User: The target is a pheromone from Sordariomycetes.

Target sequence: MAKLFAIILATVAAISGVQAQSCPGNARLCGSEIVNDYQCVERASLIFLTPVGNEPEDCIFPTNEFGEPQARGTACCAIGRCTPSGNSAICD

Starting antibody Fv, heavy (HC) and light (LC) chains each numbered sequentially: VH: QVQLLESGGKLVKPGGSLRLSCAASGFTFSDYNMIWIRQAPGKGLEWISYIHADGGNAIYADSLMGRFTISRDNAKNSLYLQMNSLRTEDTAVYYCARETYNKDSYGNYWAYVDHWGQGTLVTVSS VL: DIVMTQSPLSLPVTPGEPASISCRSSQSLVASNGYTYLEWYLQKPGQSPQLLIYLVSNRASGVPDRFSGSGSGTDFTLKISRVEAEDAGVYYCMQTYSLRFTFGGGTKVEIK

Advisor: Every structure and outcome here comes from computational prediction, with nothing measured in a lab.

User: HC Asp31 grazes target Val52, and LC Leu99 rests on target Phe48 and Ala71. Would one expect HC D31M + LC L99M to bind less well than the parent sequence?

Advisor: Yes, weaker binding is predicted. HC Met31 settles against Val52 and LC Met99 additionally reaches target Arg72, so the contacts don't explain the decline.

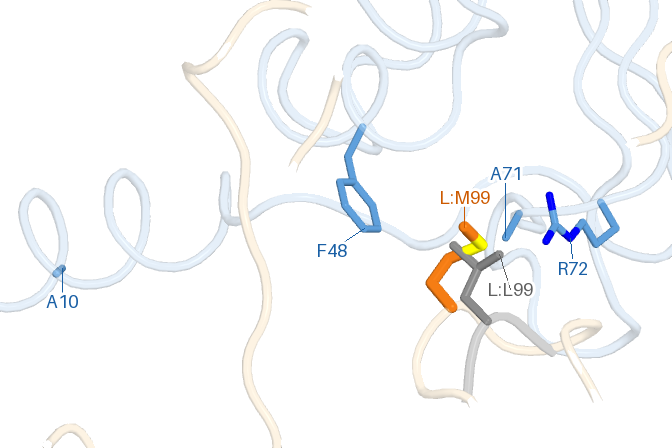
LC L99M near target Phe48, Ala71 and Arg72, with the old side chain gray, the new orange and target residues blue. Throughout, dashed lines are the polar contacts of just the one model drawn; the text counts only contacts that most of the models share.

User: HC Asn33 brushes target Val52, while HC Tyr101 lies against Pro51 and Val52. Is HC N33R + HC Y101P predicted to be a worse binder?

Advisor: Yes, far worse in prediction. No reliable complex emerges. Arginine may crowd the site, or proline may distort CDR-H3.

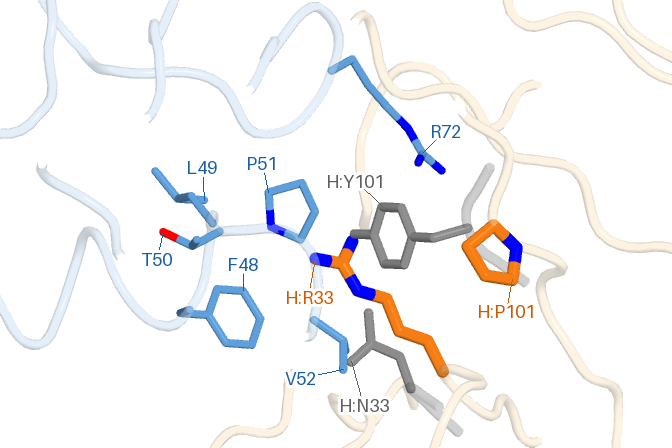
HC N33R + HC Y101P near target Pro51, Val52 and Arg72.

User: HC Asn108 skims target Arg28, Thr74 and Ala75. Does HC D31L + HC N108H improve computed affinity?

Advisor: No, predicted affinity drops. HC Leu31 meets target Val52 and HC His108 meets Ala75. Again, added packing brings no benefit, for unclear reasons.

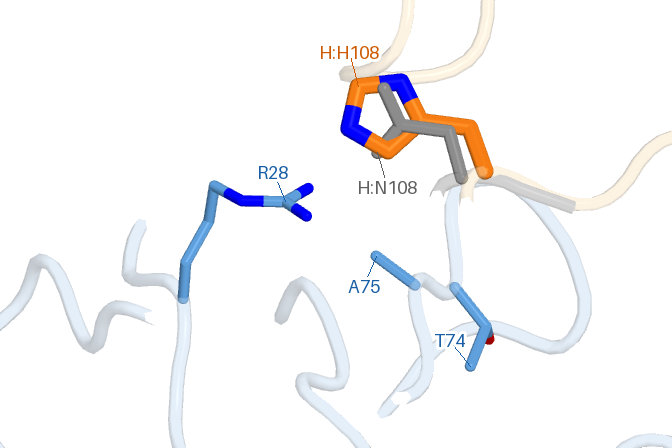
HC N108H near target Arg28, Thr74 and Ala75.

User: In CDR-H2, His52 hydrogen-bonds to the backbone of target Ile47 and Thr50, and both it and HC Asn57 touch target Phe48. HC H52R + HC N57T: keep or toss?

Advisor: Toss; modelled binding worsens. Those contacts survive, and HC Arg52 adds target Val52. Perhaps flexible, charged arginine suits this nonpolar patch less than histidine's ring.

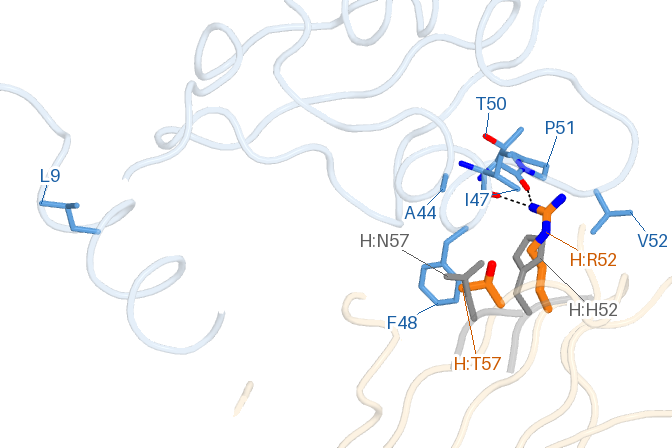
HC H52R + HC N57T near target Ile47, Phe48, Thr50 and Val52.

User: HC Gly107 in CDR-H3 forms a backbone hydrogen bond with target Cys76. Is HC N57L + HC G107T, which also replaces Phe48's neighbor, expected to weaken binding?

Advisor: Yes, much weaker binding is predicted. The model cannot place the antibody reliably. Leucine may fit poorly beside Phe48, or branched threonine may disturb the backbone pairing.

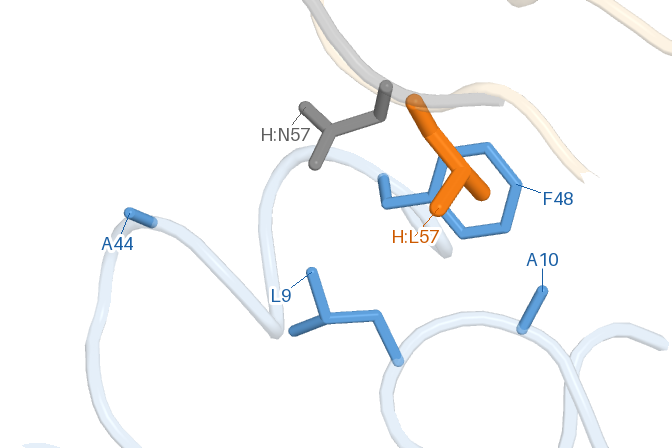
HC N57L near target Ala44 and Phe48, overlaid on the parent's pose.

User: In CDR-L3, Tyr97 presses against target Arg72 and Phe101 just reaches it. Is LC Y97L + LC F101S modelled as a poorer binder?

Advisor: Yes, a far poorer one is predicted, without a dependable pose. Aromatic rings pair well with arginine's flat, charged group, and both disappear here.

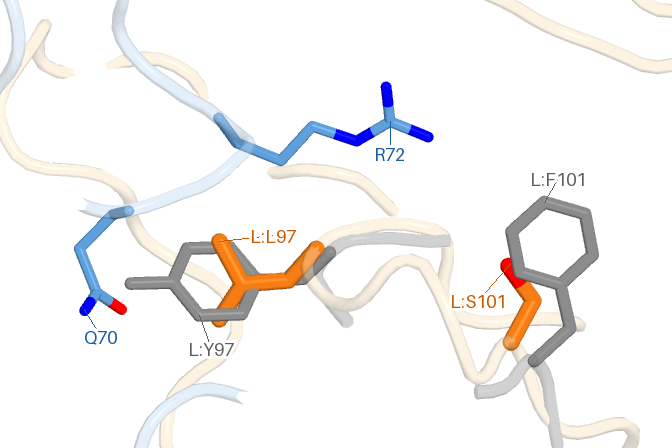
LC Y97L + LC F101S near target Gln70 and Arg72, overlaid on the parent's pose.

User: LC Asn33 in CDR-L1 touches target Gly73 and hydrogen-bonds to Thr74's backbone. Tell me whether LC N33A + LC F101T raises predicted affinity.

Advisor: No, computed affinity falls sharply, and placement becomes uncertain. Alanine cannot make that side-chain bond, though losing LC Phe101 may also matter.

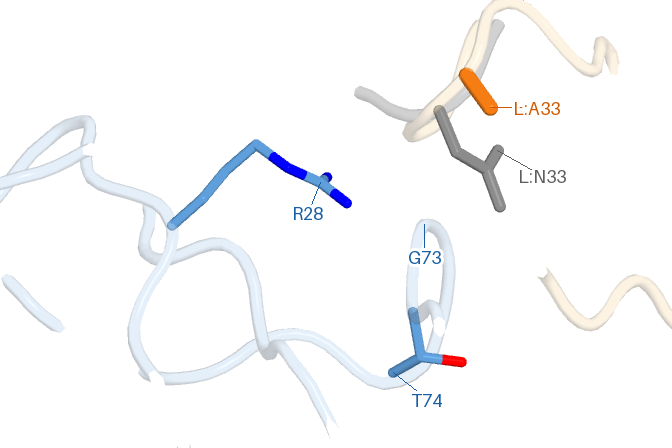
LC N33A near target Gly73 and Thr74, overlaid on the parent's pose.

User: LC Y97E + LC L99F replaces the ring on target Arg72 and the leucine on Phe48 and Ala71. Keep or toss?

Advisor: Toss; predicted binding is far worse. LC Phe99 adds target Leu49 and Arg72, but LC Glu97 only grazes Ala71 and Arg72, forming no salt bridge. Opposite charge apparently cannot replace the ring's packing.

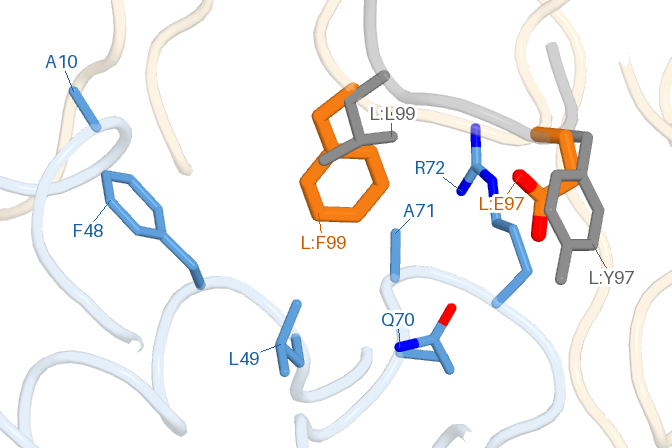
LC Y97E + LC L99F near target Phe48, Leu49, Ala71 and Arg72.

User: HC Tyr109 contacts target Pro51 and Cys76, hydrogen-bonds to Asn54 and pairs backbones with Thr74. Is weaker binding predicted for HC Y109G + LC L99P?

Advisor: Yes, far weaker binding is expected, with no convincing complex. Glycine removes a well-connected side chain, and proline may reshape CDR-L3.

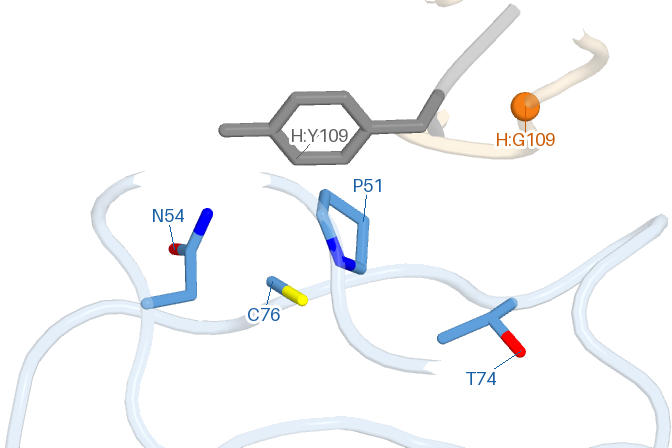
HC Y109G near target Pro51, Asn54, Thr74 and Cys76.

User: LC Tyr37 also leans on target Arg72. Is the antibody worse after HC D31V + LC Y37E?

Advisor: Yes, it is predicted to bind much worse, and its pose is unresolved. Trading another ring for glutamate plausibly hurts, although HC Val31 could contribute.

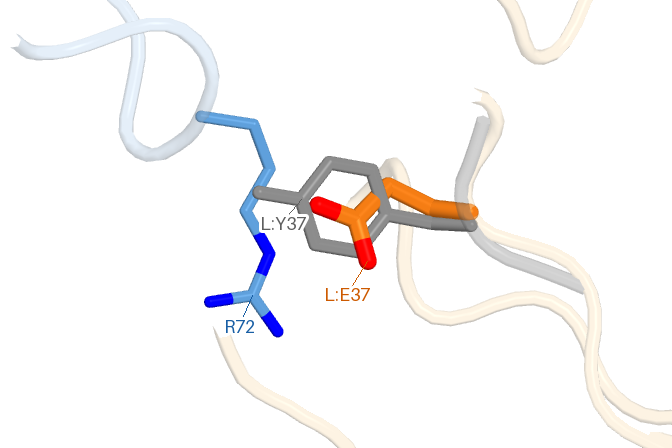
LC Y37E near target Arg72, overlaid on the parent's pose.

User: HC N33G + HC N57P replaces the asparagines beside target Val52 and Phe48. Does predicted affinity improve?

Advisor: No, modelled affinity drops steeply. No trustworthy pose results, possibly because glycine loosens CDR-H1 or proline strains CDR-H2.

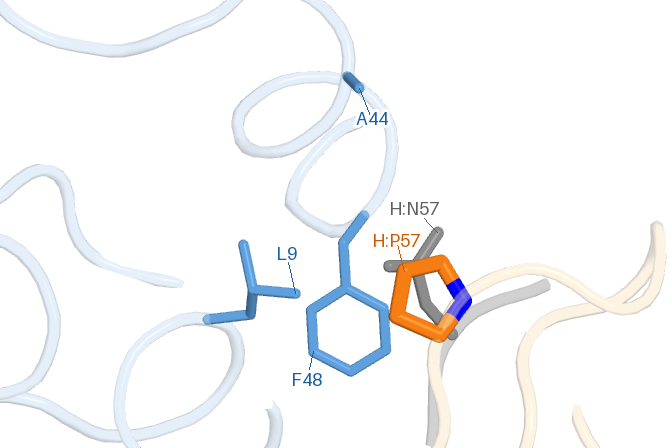
HC N57P near target Ala44 and Phe48, overlaid on the parent's pose.

User: HC N57S + LC Y97F changes residues touching target Phe48 and Arg72, respectively. Keep or toss?

Advisor: Keep; predicted binding improves, making this the parent sequence. Both contacts persist, so the cause is uncertain. Serine may fit more easily, while phenylalanine preserves the ring and suggests the hydroxyl is dispensable.

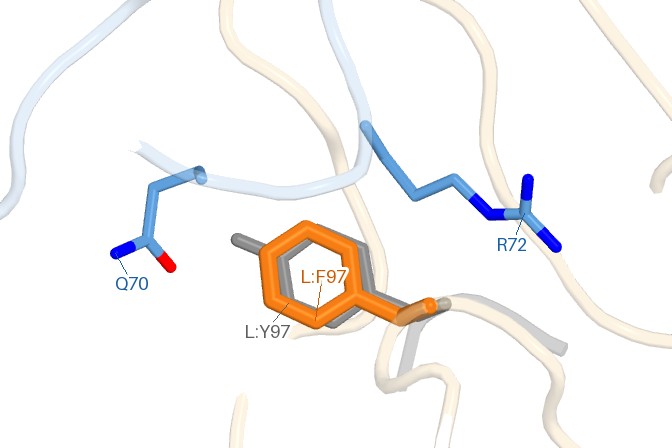
LC Y97F near target Gln70 and Arg72.

User: HC Tyr101 now touches target Pro51 and hydrogen-bonds to Arg72, while HC Gly107 pairs with Cys76. Is HC Y101Q + HC G107M expected to bind less well?

Advisor: No, better binding is expected, and this becomes the parent sequence. HC Gln101 keeps Pro51 and trades the Arg72 bond for one to target Val52's backbone. HC Met107 retains the pairing and reaches target Cys91, a nonpolar partner suited to methionine. Either substitution could explain the gain.

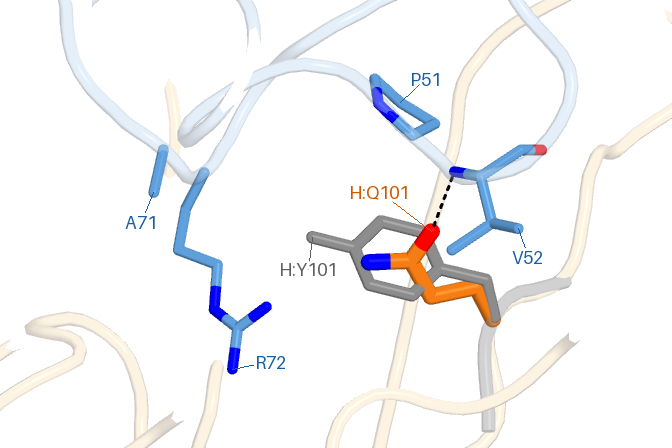
HC Y101Q near target Pro51, Val52 and Arg72.

User: HC Ser57 touches target Phe48, and HC Gln101 engages Pro51 and Val52. Is HC S57A + HC Q101Y predicted to be a worse binder?

Advisor: Yes, it is modelled to bind worse. The Phe48 and Pro51 contacts remain, but the Val52 hydrogen bond goes. That suggests glutamine helps, though serine's loss clouds the comparison.

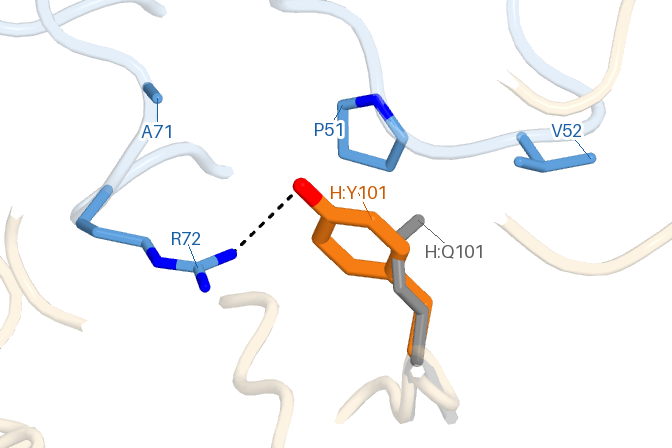
HC Q101Y near target Pro51 and Val52.

User: LC Ala31 sits against target Arg72. Does HC S57L + LC A31Q strengthen modelled binding?

Advisor: No, predicted affinity falls greatly. HC Leu57 still touches target Phe48, and LC Gln31 contacts Arg72 and Gly73, hydrogen-bonding to Arg72's backbone. However, HC His52 loses its bond to target Ile47, HC Ala53 leaves Val52, and LC Asn33 loses its Thr74 bond. The larger side chains may shift the whole fit.

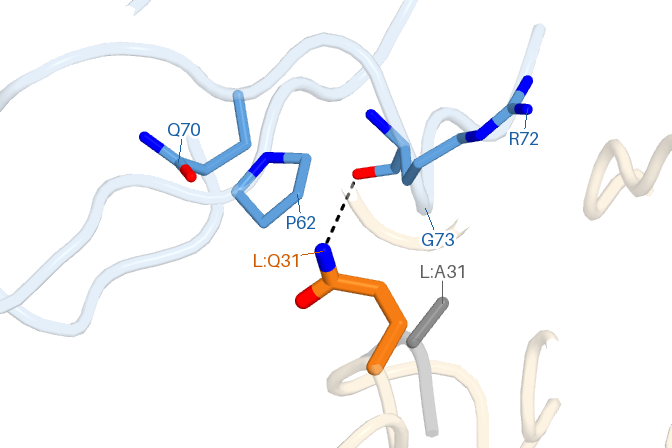
LC A31Q near target Arg72 and Gly73.

User: HC Lys103 hydrogen-bonds to target Cys76's backbone. HC K103D + LC A31G, which also trims the alanine on Arg72: keep or toss?

Advisor: Toss; computed binding worsens greatly. Neither new residue holds a stable target contact. HC Ser105 takes over the Cys76 pairing from HC Met107, and HC Tyr109 loses target Asn54 and Cys76. Aspartate cannot donate lysine's hydrogen bond, which may let CDR-H3 slip.

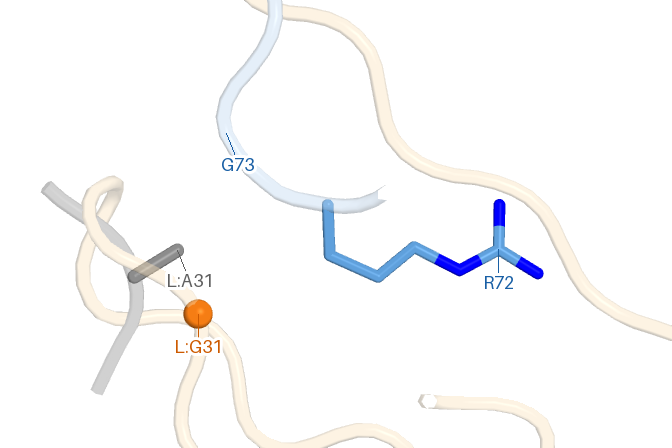
LC A31G near target Arg72 and Gly73.

User: Which design comes out best?

Advisor: The one carrying HC N57S + HC Y101Q + HC G107M + LC Y97F, predicted to bind far better than the start, with a confidently modelled interface.

Its sequence: VH: QVQLLESGGKLVKPGGSLRLSCAASGFTFSDYNMIWIRQAPGKGLEWISYIHADGGSAIYADSLMGRFTISRDNAKNSLYLQMNSLRTEDTAVYYCARETQNKDSYMNYWAYVDHWGQGTLVTVSS VL: DIVMTQSPLSLPVTPGEPASISCRSSQSLVASNGYTYLEWYLQKPGQSPQLLIYLVSNRASGVPDRFSGSGSGTDFTLKISRVEAEDAGVYYCMQTFSLRFTFGGGTKVEIK

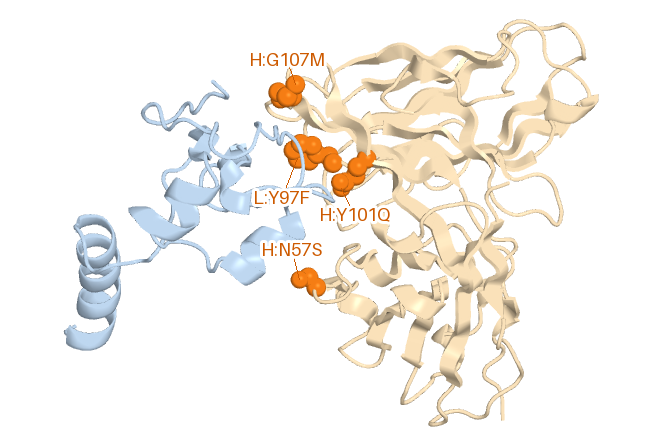
The final complex, target pale blue and binder pale orange, with changed side chains as orange spheres.

User: What does this target want from a binder?

Advisor: Substitutions come in pairs here, so individual preferences are inferences. Around target Arg72, the predictions favor aromatic rings at LC 37 and 97, alanine at LC 31, a salt bridge from HC Glu99 and a backbone bond from LC Thr96.

At target Phe48, they favor packing from HC Tyr50, His52 and Ile59 and LC Leu99, with small, polar serine at HC 57.

Along the target's loops, they favor backbone hydrogen bonds: HC Gln101 to Val52, HC Lys103 and Met107 to Cys76, and HC Tyr109 and LC Asn33 to Thr74. The methionine and tyrosine also supply nonpolar packing.

They disfavor glutamate replacing the rings around target Arg72, leucine at HC 57, losing LC Phe101, and new prolines or glycines at the loop positions tried. Extra contacts alone, such as hydrophobic packing from HC 31, do not ensure better predicted binding.